A small strand-and-helix binder against a DUF3396 domain protein

The target is a DUF3396 domain-containing protein from Cystobacterineae, and the sequence used here may be only one domain of it. Every structure below, and every verdict on binding, is computed rather than measured in the lab.

Target sequence: MNEAYPLIRLRDRGGWLVGRDGIVVSFFIHRDHTEVAPAIWRAIETYRRAIPAGSLNWYTSDDGDMVPLDDAGWEHNRREVIDCLEGGGRTAELRESPSETGGYQAEYYGRLLNSPFHDAPATALAFTFPTEYLVRHGVEHLRTLTFQLARELPFSFGYASFAIVSTQDSWRSGDWGKTEALLARYPGLGALGAGTFSSRLGTRALSPAWITFLGQPLLGQLGGIDALRNALPFPEVSLLPMDGDRVLVTLDEWPDPIDTQTKAIPPQYRALARLMEPFLFQYEGEELLPFQHDTNEWLRRFLKPSRQ
Starting binder sequence: MRRIIRRTITIINVGDYIMVVIHDRYDDNTLKTTVFIATGGKLYRFEINFNDLEQLFRIAVKKIKKEE

Predicted complex (target, then binder):
Amino acid sequence: MNEAYPLIRLRDRGGWLVGRDGIVVSFFIHRDHTEVAPAIWRAIETYRRAIPAGSLNWYTSDDGDMVPLDDAGWEHNRREVIDCLEGGGRTAELRESPSETGGYQAEYYGRLLNSPFHDAPATALAFTFPTEYLVRHGVEHLRTLTFQLARELPFSFGYASFAIVSTQDSWRSGDWGKTEALLARYPGLGALGAGTFSSRLGTRALSPAWITFLGQPLLGQLGGIDALRNALPFPEVSLLPMDGDRVLVTLDEWPDPIDTQTKAIPPQYRALARLMEPFLFQYEGEELLPFQHDTNEWLRRFLKPSRQ
Amino acid sequence: MRRIIRRTITIINVGDYIMVVIHDRYDDNTLKTTVFIATGGKLYRFEINFNDLEQLFRIAVKKIKKEE
Repeated sequence: MNEAYPLIRLRDRGGWLVGRDGIVVSFFIHRDHTEVAPAIWRAIETYRRAIPAGSLNWYTSDDGDMVPLDDAGWEHNRREVIDCLEGGGRTAELRESPSETGGYQAEYYGRLLNSPFHDAPATALAFTFPTEYLVRHGVEHLRTLTFQLARELPFSFGYASFAIVSTQDSWRSGDWGKTEALLARYPGLGALGAGTFSSRLGTRALSPAWITFLGQPLLGQLGGIDALRNALPFPEVSLLPMDGDRVLVTLDEWPDPIDTQTKAIPPQYRALARLMEPFLFQYEGEELLPFQHDTNEWLRRFLKPSRQ
Repeated sequence: MRRIIRRTITIINVGDYIMVVIHDRYDDNTLKTTVFIATGGKLYRFEINFNDLEQLFRIAVKKIKKEE
């Protein structure tokens, strides 16, 4: 365990804590949400049991309002996820509060592959934790929980890492300049929104992370577990085969924000990025908006040479 | 007074509905989302604090049907 975790507190104009240091576990599944809904709900229940009672107190109603999460609210969300009575996508958002984050949140974006709303749909599921959860329970607990959350999900891609966790997309939280500086200093922080990429990711990948989940078709496209073994000959790396032609890649014993003021980017992050490079998400087009350009650059941060 | 520094307009056709979503980003880094839905010769306008286009559509259509 390392005491050098960044302390991140991002506040909006009203003083609400909208972003903080934490851990994210995210999955992207290239299936109609209707095919995976029971497995999604079981993962949400696993998350609920693993976090302190009373951590999730609000949900987004089907009118778009934040409402208190009581037993009826839990049943409502279960039905939204599982009972696919009409066509279209589904969402579930379970939060600590309407305005602030203490680090605990679950987000679900159930997509149909033929949706007219999304360029490249992927059903997405994300769970967050405050950094204190890792400190209290230890890394072995977090690794085991992350595997349990992933176990029944036929993901194409997923990850677990330190992150700026928020009630909004992490790089839109609070002061944008502060967020951008933190992401530049700490390339090991994940700052990716499940909602945004459920609309755009398809079967592509995001950046390597402490834990990187690879499933089909992506795993086959990059050459399977043999390609991973050949590309990742580092003693810190472990590869765990999972049922359904999936692999859990762990790049180090502990998650690492990678403070560039004190250390170089570990070579196993660069090696995995090189293997994944042809499949990394990229905003396309001749005239990209500034944030699209910045996102493309940031996703490729492990491919760039070290500065002298 | 704050100024719009970026405006994104998204137009989506879904069955008999046309949805236009306007995302405005201001110079103080705040966001505003306005949703227009055209259906049955009528135009409806909503301000919904949501970024997900599909969920915006579901919420907006539900509000329209509630009025009918």

The starting design is a 68-residue minibinder with three strands and a helix that all help to form the interface. In the first strand, Ile12 and Val14 lie against the target's Phe117, a loop residue, while Arg6 packs on the target's Phe291. In the loop before the third strand, Asp28 pairs with the target's Arg13, and Asn29 hydrogen-bonds to the backbone of the target's Gly174. The helix carries much of the rest. Its Glu54 forms a salt bridge with the target's Arg111 and hydrogen bonds to His118 and the backbone of Gly89, Phe57 packs on Phe117, and Lys62 faces the acidic pair Asp62 and Asp63. Just ahead of the helix, Phe50 packs on the target's Thr60 and Glu93.

The first mutant has methionine in place of Asn29, aspartate in place of Phe57 and tyrosine in place of Lys62. Owing to these mutations, the complex is predicted to weaken greatly, and the starting design remains the running best. The model no longer places the binder with confidence, so only the old contacts can be read: the Asn29 hydrogen bond, Phe57 on the target's Phe117, and Lys62 paired with Asp62 and Asp63. Tyrosine cannot supply that positive charge, which may be part of the loss, but the three mutations are not separated.

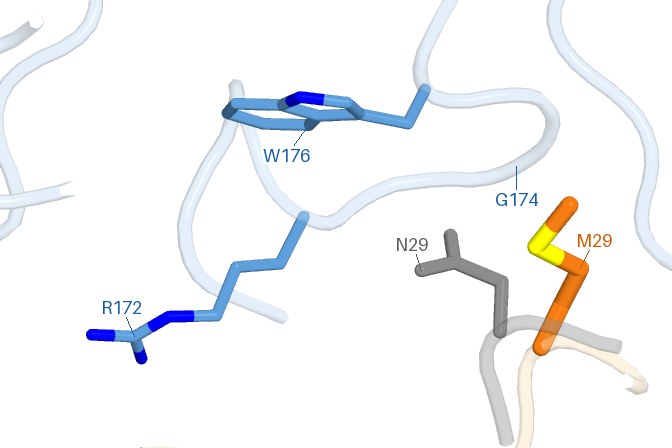
Methionine in place of Asn29, laid onto the earlier pose, with the target's Arg172, Gly174 and Trp176; the old side chain is gray, the new one orange and the target's residues blue. Each close-up shows one of several predicted models, with close polar atoms joined by dashes; the description keeps to bonds found in a majority of the models.

The next mutant puts valine in place of Phe50, tyrosine in place of Leu53 and phenylalanine in place of Ile59. Its predicted binding resembles that of the running best, which is kept. Val50 makes only slight contact with the target's Thr60 and Gly64, where Phe50 had packed on Thr60 and Glu93. Residue 53 grazes Phe117 before and after, and Phe59 packs on Asp62 and Gly64 much as Ile59 did on Asp63 and Gly64. The binder also shifts a little, so the near-equal result probably reflects small adjustments that cancel.

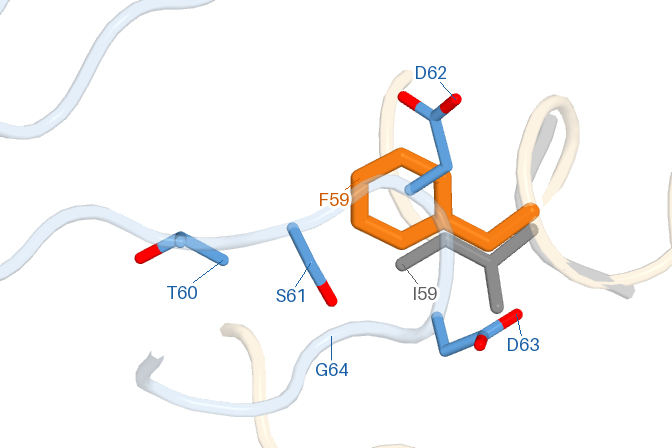
Phenylalanine in place of Ile59, near the target's Thr60, Ser61, Asp62, Asp63 and Gly64.

Another mutant of the starting design carries lysine in place of Arg25, arginine in place of Phe50 and arginine in place of Gln55. Probably, these mutations leave the binder holding the target far less tightly, by prediction, and they are dropped. The confident pose is lost. Before, Arg25 only grazed the target's Trp176, while Phe50 packed on Thr60 and Glu93 and Gln55 hydrogen-bonded to Thr91. Arginine at 50 gives up an aromatic surface for a charged chain, a plausible but unisolated cause.

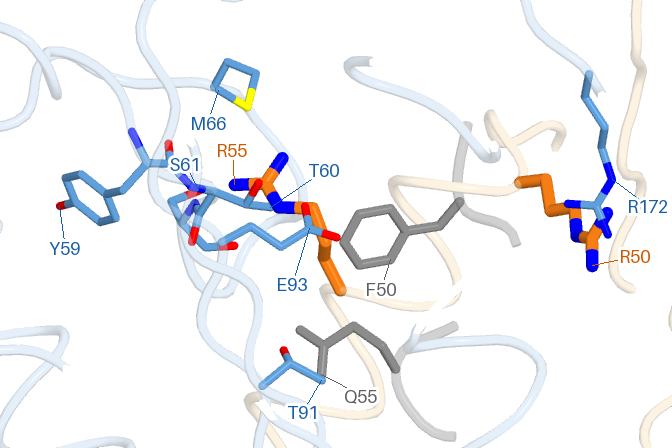
Arginine in place of Phe50 and of Gln55, laid onto the earlier pose, with the target's Tyr59, Thr60, Ser61, Met66, Thr91, Glu93 and Arg172.

Next come methionine in place of Arg6, isoleucine in place of Arg25 and tyrosine in place of Glu54. When assessed, this mutant is predicted to underperform the running best by a wide margin, and the starting design stands. No reliable placement survives. Glu54 had paired with the target's Arg111, hydrogen-bonded to His118 and to the backbone of Gly89, and packed on Phe117. Tyrosine has no negative charge to offer Arg111, which may explain some of the damage; the share due to positions 6 and 25 is unknown.

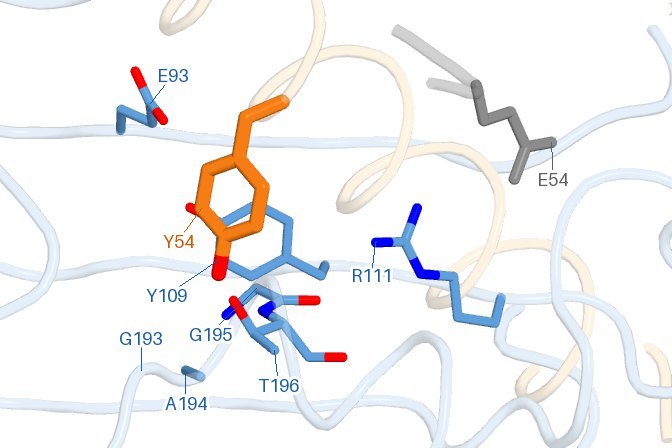
Tyrosine in place of Glu54, laid onto the earlier pose, with the target's Glu93, Tyr109, Arg111, Gly193, Ala194, Gly195 and Thr196.

The following mutant has lysine in place of Arg6, valine in place of Ile12 and arginine in place of Lys62. It is predicted to be a stronger binder than the running best, and all three mutations are carried forward. Lys6 leaves Phe291 and hydrogen-bonds to the backbone of the target's Glu287. Val12 packs on Pro116 as well as Phe117. Arg62 keeps a salt bridge to Asp62 and adds packing and a hydrogen bond to its backbone, so a positive charge still meets the acidic loop. Arg25 and Leu31 also gain packing, on Pro290 and Leu289. These gains arrive together and cannot be apportioned.

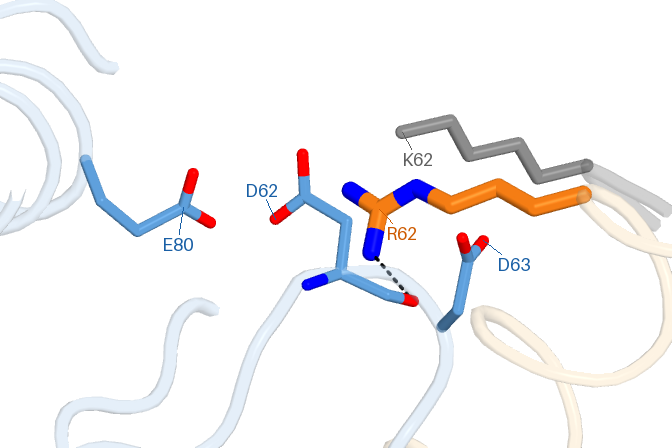
Arginine in place of Lys62, beside the target's Asp62, Asp63 and Glu80.

On this new background, a mutant takes tyrosine in place of Phe50, arginine in place of Gln55 and glutamine in place of Arg58. Owing to these mutations, the complex is predicted to weaken greatly, and none is kept. The pose is no longer confident. In the running best, Phe50 packs on the target's Thr60 and Gly64, Gln55 hydrogen-bonds to Glu93, and Arg58 pairs with Glu80 and bonds to the backbone of Gly89 despite lying near the like-charged Arg90. Glutamine would give up the salt bridge to Glu80, one possible contributor among three.

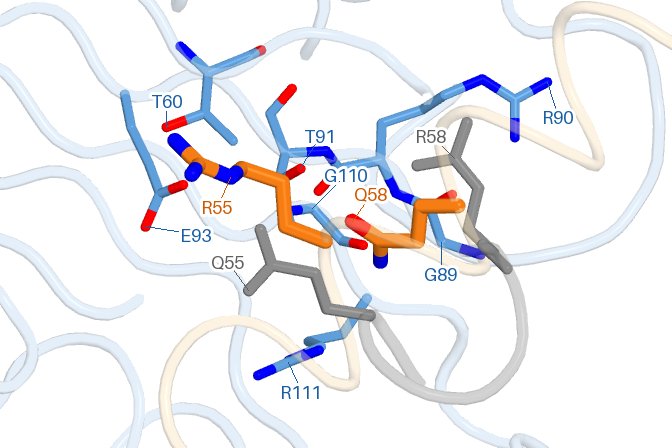
Arginine in place of Gln55 and glutamine in place of Arg58, laid onto the earlier pose, with the target's Thr60, Gly89, Arg90, Thr91, Glu93, Gly110 and Arg111.

Two strand mutations follow: phenylalanine in place of His23 and glutamine in place of Leu31. Predicted binding by this mutant resembles that of the running best, which stays unchanged. Residue 23 has no lasting contact with the target either way. Gln31 loses Leu31's packing on the target's Leu289, and contacts from Lys6, Leu53 and Gln55 fade as well. Arg62 gains a salt bridge with Glu80, which may offset part of this, though the contacts do not fully explain the even result.

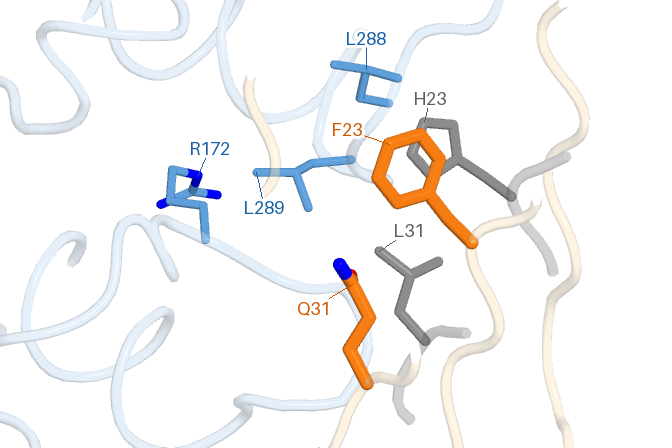
Glutamine in place of Leu31 and phenylalanine in place of His23, near the target's Arg172, Leu288 and Leu289.

The next mutant has alanine in place of Val12, methionine in place of Asn29 and aspartate in place of Arg62. Probably, the binder now holds the target far less tightly, as the model sees it, and the mutations are discarded. The binder shifts. Ala12 no longer reaches Pro116 and Phe117, Met29 just grazes Ser173 where Asn29 had packed on Trp176, and Asp62 makes no steady contact. An acidic side chain facing the target's own acidic loop likely hurts, though the other two changes may matter too.

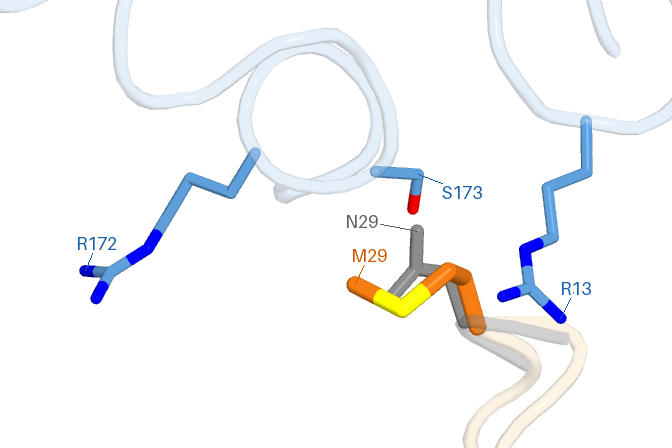
Methionine in place of Asn29, with the old binder laid onto the new pose, near the target's Arg13, Arg172 and Ser173.

Tryptophan in place of Val12 and tyrosine in place of Arg25 are then tried together. This mutant is predicted to underperform the running best by a wide margin, so Val12 and Arg25 remain. Trp12 still packs on the target's Phe117 but not on Pro116, and Tyr25 swaps packing on Pro290 for a faint touch on Arg172. The pose moves, losing the salt bridge from Asp28 to Arg13 and the contacts of Lys6 with Glu287 and Asn29 with Trp176. Some helix contacts are gained, evidently without compensating. The bulk of tryptophan may force the shift, but tyrosine could share the blame.

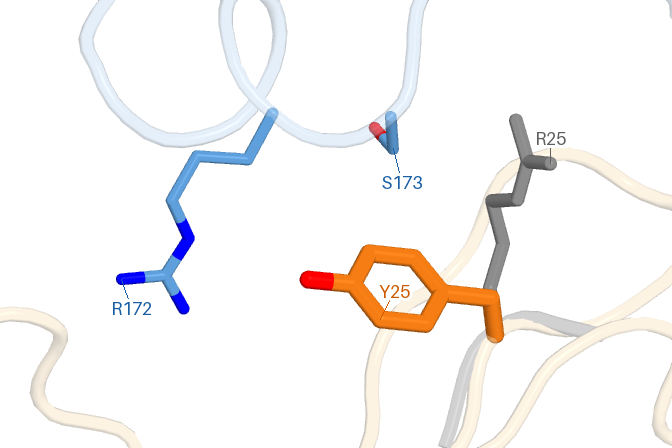
Tyrosine in place of Arg25, with the old binder laid onto the new pose, near the target's Arg172 and Ser173.

Another mutant combines proline in place of Asn49, asparagine in place of Arg58 and arginine in place of Lys63. It is predicted to be a stronger binder than the running best, and it takes over that role with all three mutations. Pro49, in the loop before the helix, makes a hydrogen bond through its own backbone to the target's Arg172. Asn58 gives up the salt bridge to Glu80 but keeps the bond to the backbone of Gly89, and Arg63 bonds to the backbone of Asp63, which Lys63 had only grazed. Lys6 now pairs with Glu286. Removing the positive charge near Arg90 may help, although the glutamine mutant at 58 removed it too and fared badly in other company.

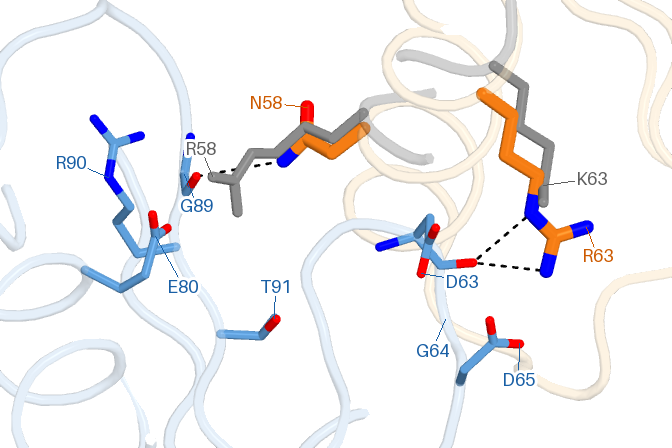
Asparagine in place of Arg58 and arginine in place of Lys63, near the target's Asp63, Gly64, Asp65, Glu80, Gly89, Arg90 and Thr91.

Next are isoleucine in place of Leu31, methionine in place of Phe57 and tyrosine in place of Arg63. Owing to these mutations, the complex is predicted to weaken greatly, and the running best is retained. Confidence in the pose is lost. Leu31 had packed on the target's Arg172 and Leu289, Phe57 on Phe117, and Arg63 had bonded to the backbone of Asp63. Methionine lacks the aromatic ring that Phe57 sets against Phe117, a possible but unproven cause.

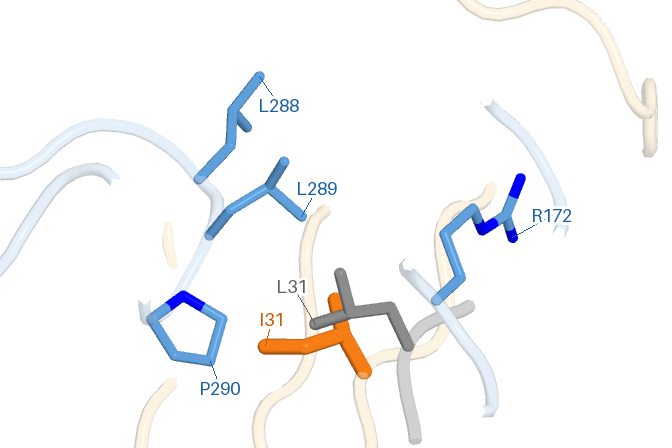
Isoleucine in place of Leu31, laid onto the earlier pose, with the target's Arg172, Leu288, Leu289 and Pro290.

A second-strand pair follows: glutamine in place of Met19 and isoleucine in place of His23. Predicted binding by this mutant surpasses that of the running best, and both mutations are carried forward. Gln19 merely grazes the target's Phe117, on which Met19 had packed, while Ile23 packs on Leu288 as His23 did. Lys6 regains its bond to the backbone of Glu287 and also packs on Leu288. A greasy isoleucine probably suits Leu288 better than histidine does, though the pair was not split.

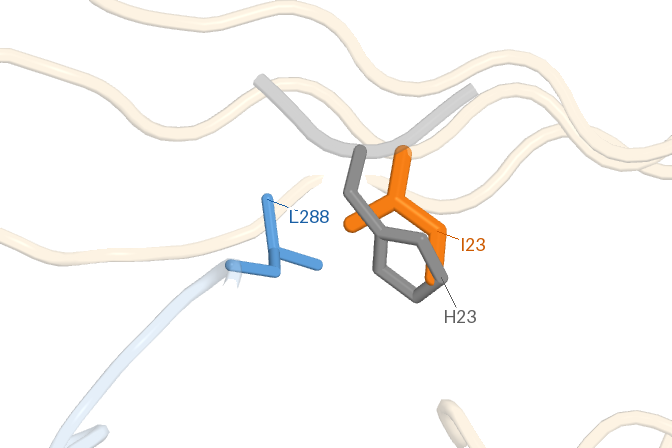
Isoleucine in place of His23, beside the target's Leu288.

Then leucine replaces Gln55 and valine replaces Arg63. Probably, these mutations leave the binder holding the target far less tightly, in the model's view, and they are not kept. The placement becomes unreliable. Gln55 had packed on the target's Thr91 and hydrogen-bonded to Glu93, and Arg63 had bonded to the backbone of Asp63. Neither leucine nor valine has a polar side chain to replace those bonds, a reasonable explanation for the pair as a whole.

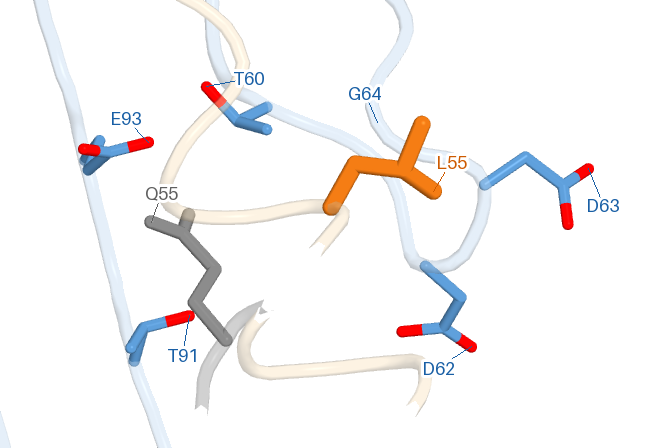
Leucine in place of Gln55, laid onto the earlier pose, with the target's Thr60, Asp62, Asp63, Gly64, Thr91 and Glu93.

The next mutant has tyrosine in place of Pro49, valine in place of Leu53 and isoleucine in place of Phe57. It is predicted to underperform the running best by a wide margin, and the older residues stay. No trustworthy pose remains. Pro49 had only touched the target's Arg172, but Leu53 and Phe57 both packed on Phe117. Valine and isoleucine are smaller than the residues they replace, so this hydrophobic patch may be underfilled.

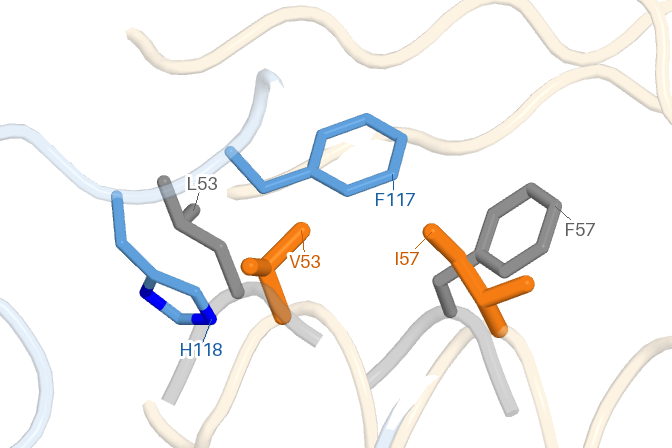
Valine in place of Leu53 and isoleucine in place of Phe57, near the target's Phe117 and His118.

Serine in place of Asn29, tyrosine in place of Phe50 and proline in place of Phe57 come next. This mutant is predicted to be a far weaker binder than the running best, which is unchanged. The pose again loses confidence. Asn29 had packed on the target's Trp176 and Leu289, Phe50 on Thr60 and Gly64, and Phe57 on Phe117. Proline disfavors a helix interior as well as lacking the aromatic ring, so it is a likely contributor, but not an isolated one.

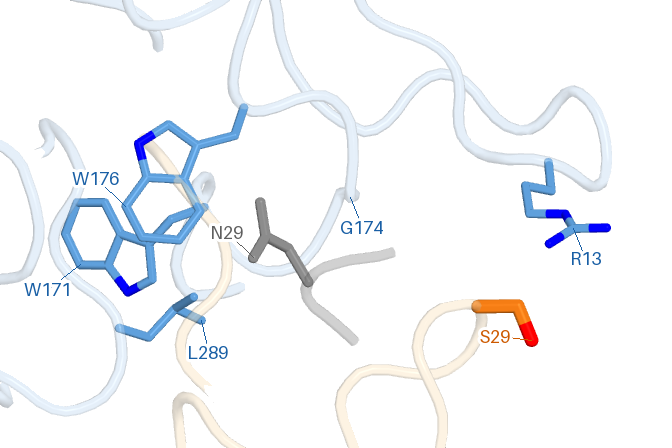
Serine in place of Asn29, laid onto the earlier pose, with the target's Arg13, Trp171, Gly174, Trp176 and Leu289.

Arginine in place of Lys6 and isoleucine in place of Val12 are tried together. Owing to these mutations, the complex is predicted to weaken greatly, and Lys6 and Val12 are kept. The confident pose disappears. Lys6 had paired with the target's Glu286, bonded to the backbone of Glu287 and packed on Leu288; Val12 had packed on Pro116 and Phe117. Both replacements are the starting design's own residues and are chemically close to those they replace, so the contacts do not explain so large a drop.

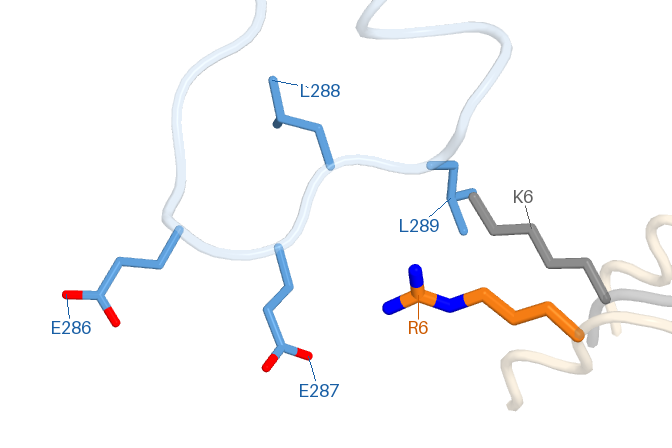
Arginine in place of Lys6, near the target's Glu286, Glu287, Leu288 and Leu289.

The next mutant has glycine in place of Lys6, aspartate in place of Pro49 and lysine in place of Glu54. Its predicted binding trails that of the running best by a wide margin, and no mutation is kept. The model finds no dependable pose. Glycine has no side chain to reach Glu286, and Lys54 would set a positive charge against the target's Arg111, where Glu54 had formed a salt bridge. That charge reversal is probably harmful, though its share is not isolated.

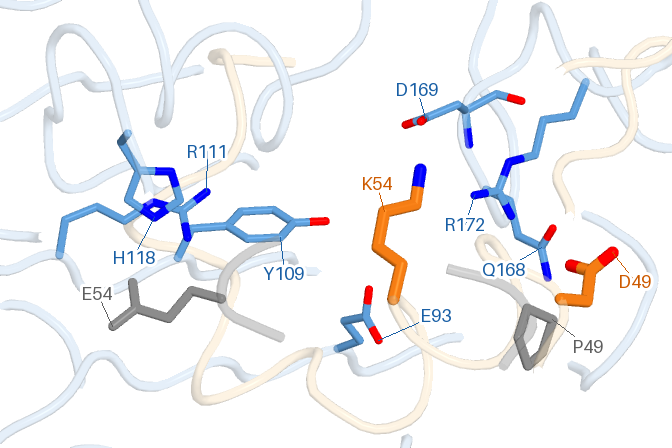
Lysine in place of Glu54 and aspartate in place of Pro49, laid onto the earlier pose, with the target's Glu93, Tyr109, Arg111, His118, Gln168, Asp169 and Arg172.

That was the last mutant, and the overall best is the one with glutamine at 19 and isoleucine at 23, built on the two earlier improvements. It is predicted to bind far better than the starting design, with a confident interface.

Final binder sequence: MRRIIKRTITIVNVGDYIQVVIIDRYDDNTLKTTVFIATGGKLYRFEIPFNDLEQLFNIAVRRIKKEE

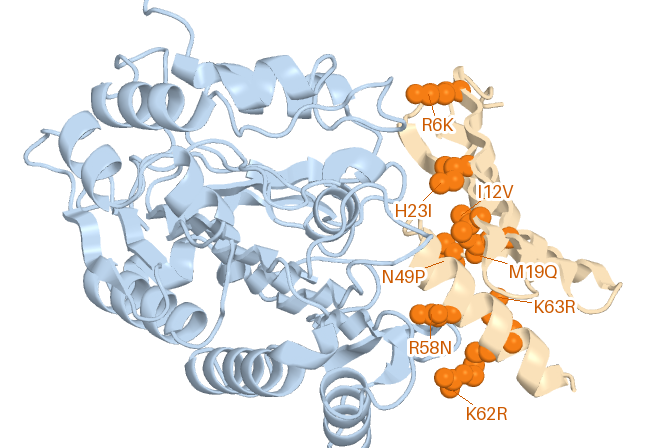
The whole final complex, with the target in pale blue, the binder in pale orange and the side chains that differ from the start as orange spheres.

What this target wants, as far as the predictions go, is a hydrophobic patch framed by well-matched charges. At the center is the target's Phe117. The predictions favor phenylalanine at 57, since every mutant that replaced it fell sharply, always alongside other mutations. Leucine at 53 and valine at 12 and 14 complete the patch. Position 12 looks sensitive to size, as alanine, isoleucine and tryptophan all appeared in much weaker mutants, while tyrosine at 53 was tolerated in the starting design.

Around that patch, the predictions favor glutamate at 54 to meet Arg111, aspartate at 28 for Arg13 and aspartate at 52 for Arg111. Opposite the acidic Asp62 and Asp63 they favor arginine at 62 and 63, with Lys66 alongside; acidic or uncharged replacements there came only in losing mutants. Lysine at 6 suits the stretch from Glu286 to Leu288, and isoleucine at 23 and leucine at 31 add greasy contact with Leu288 and Leu289, although glutamine at 31 was once tolerated.

Gln55 is best left polar and uncharged, because arginine and leucine there both accompanied large losses. Phenylalanine at 50 is the safer choice: valine passed once, but arginine and tyrosine did not. Asn29 and Arg25 also look worth keeping, and proline at 49 and asparagine at 58 belong to the favored set. Most mutations were tested in groups, so these are leanings about each position, not proofs.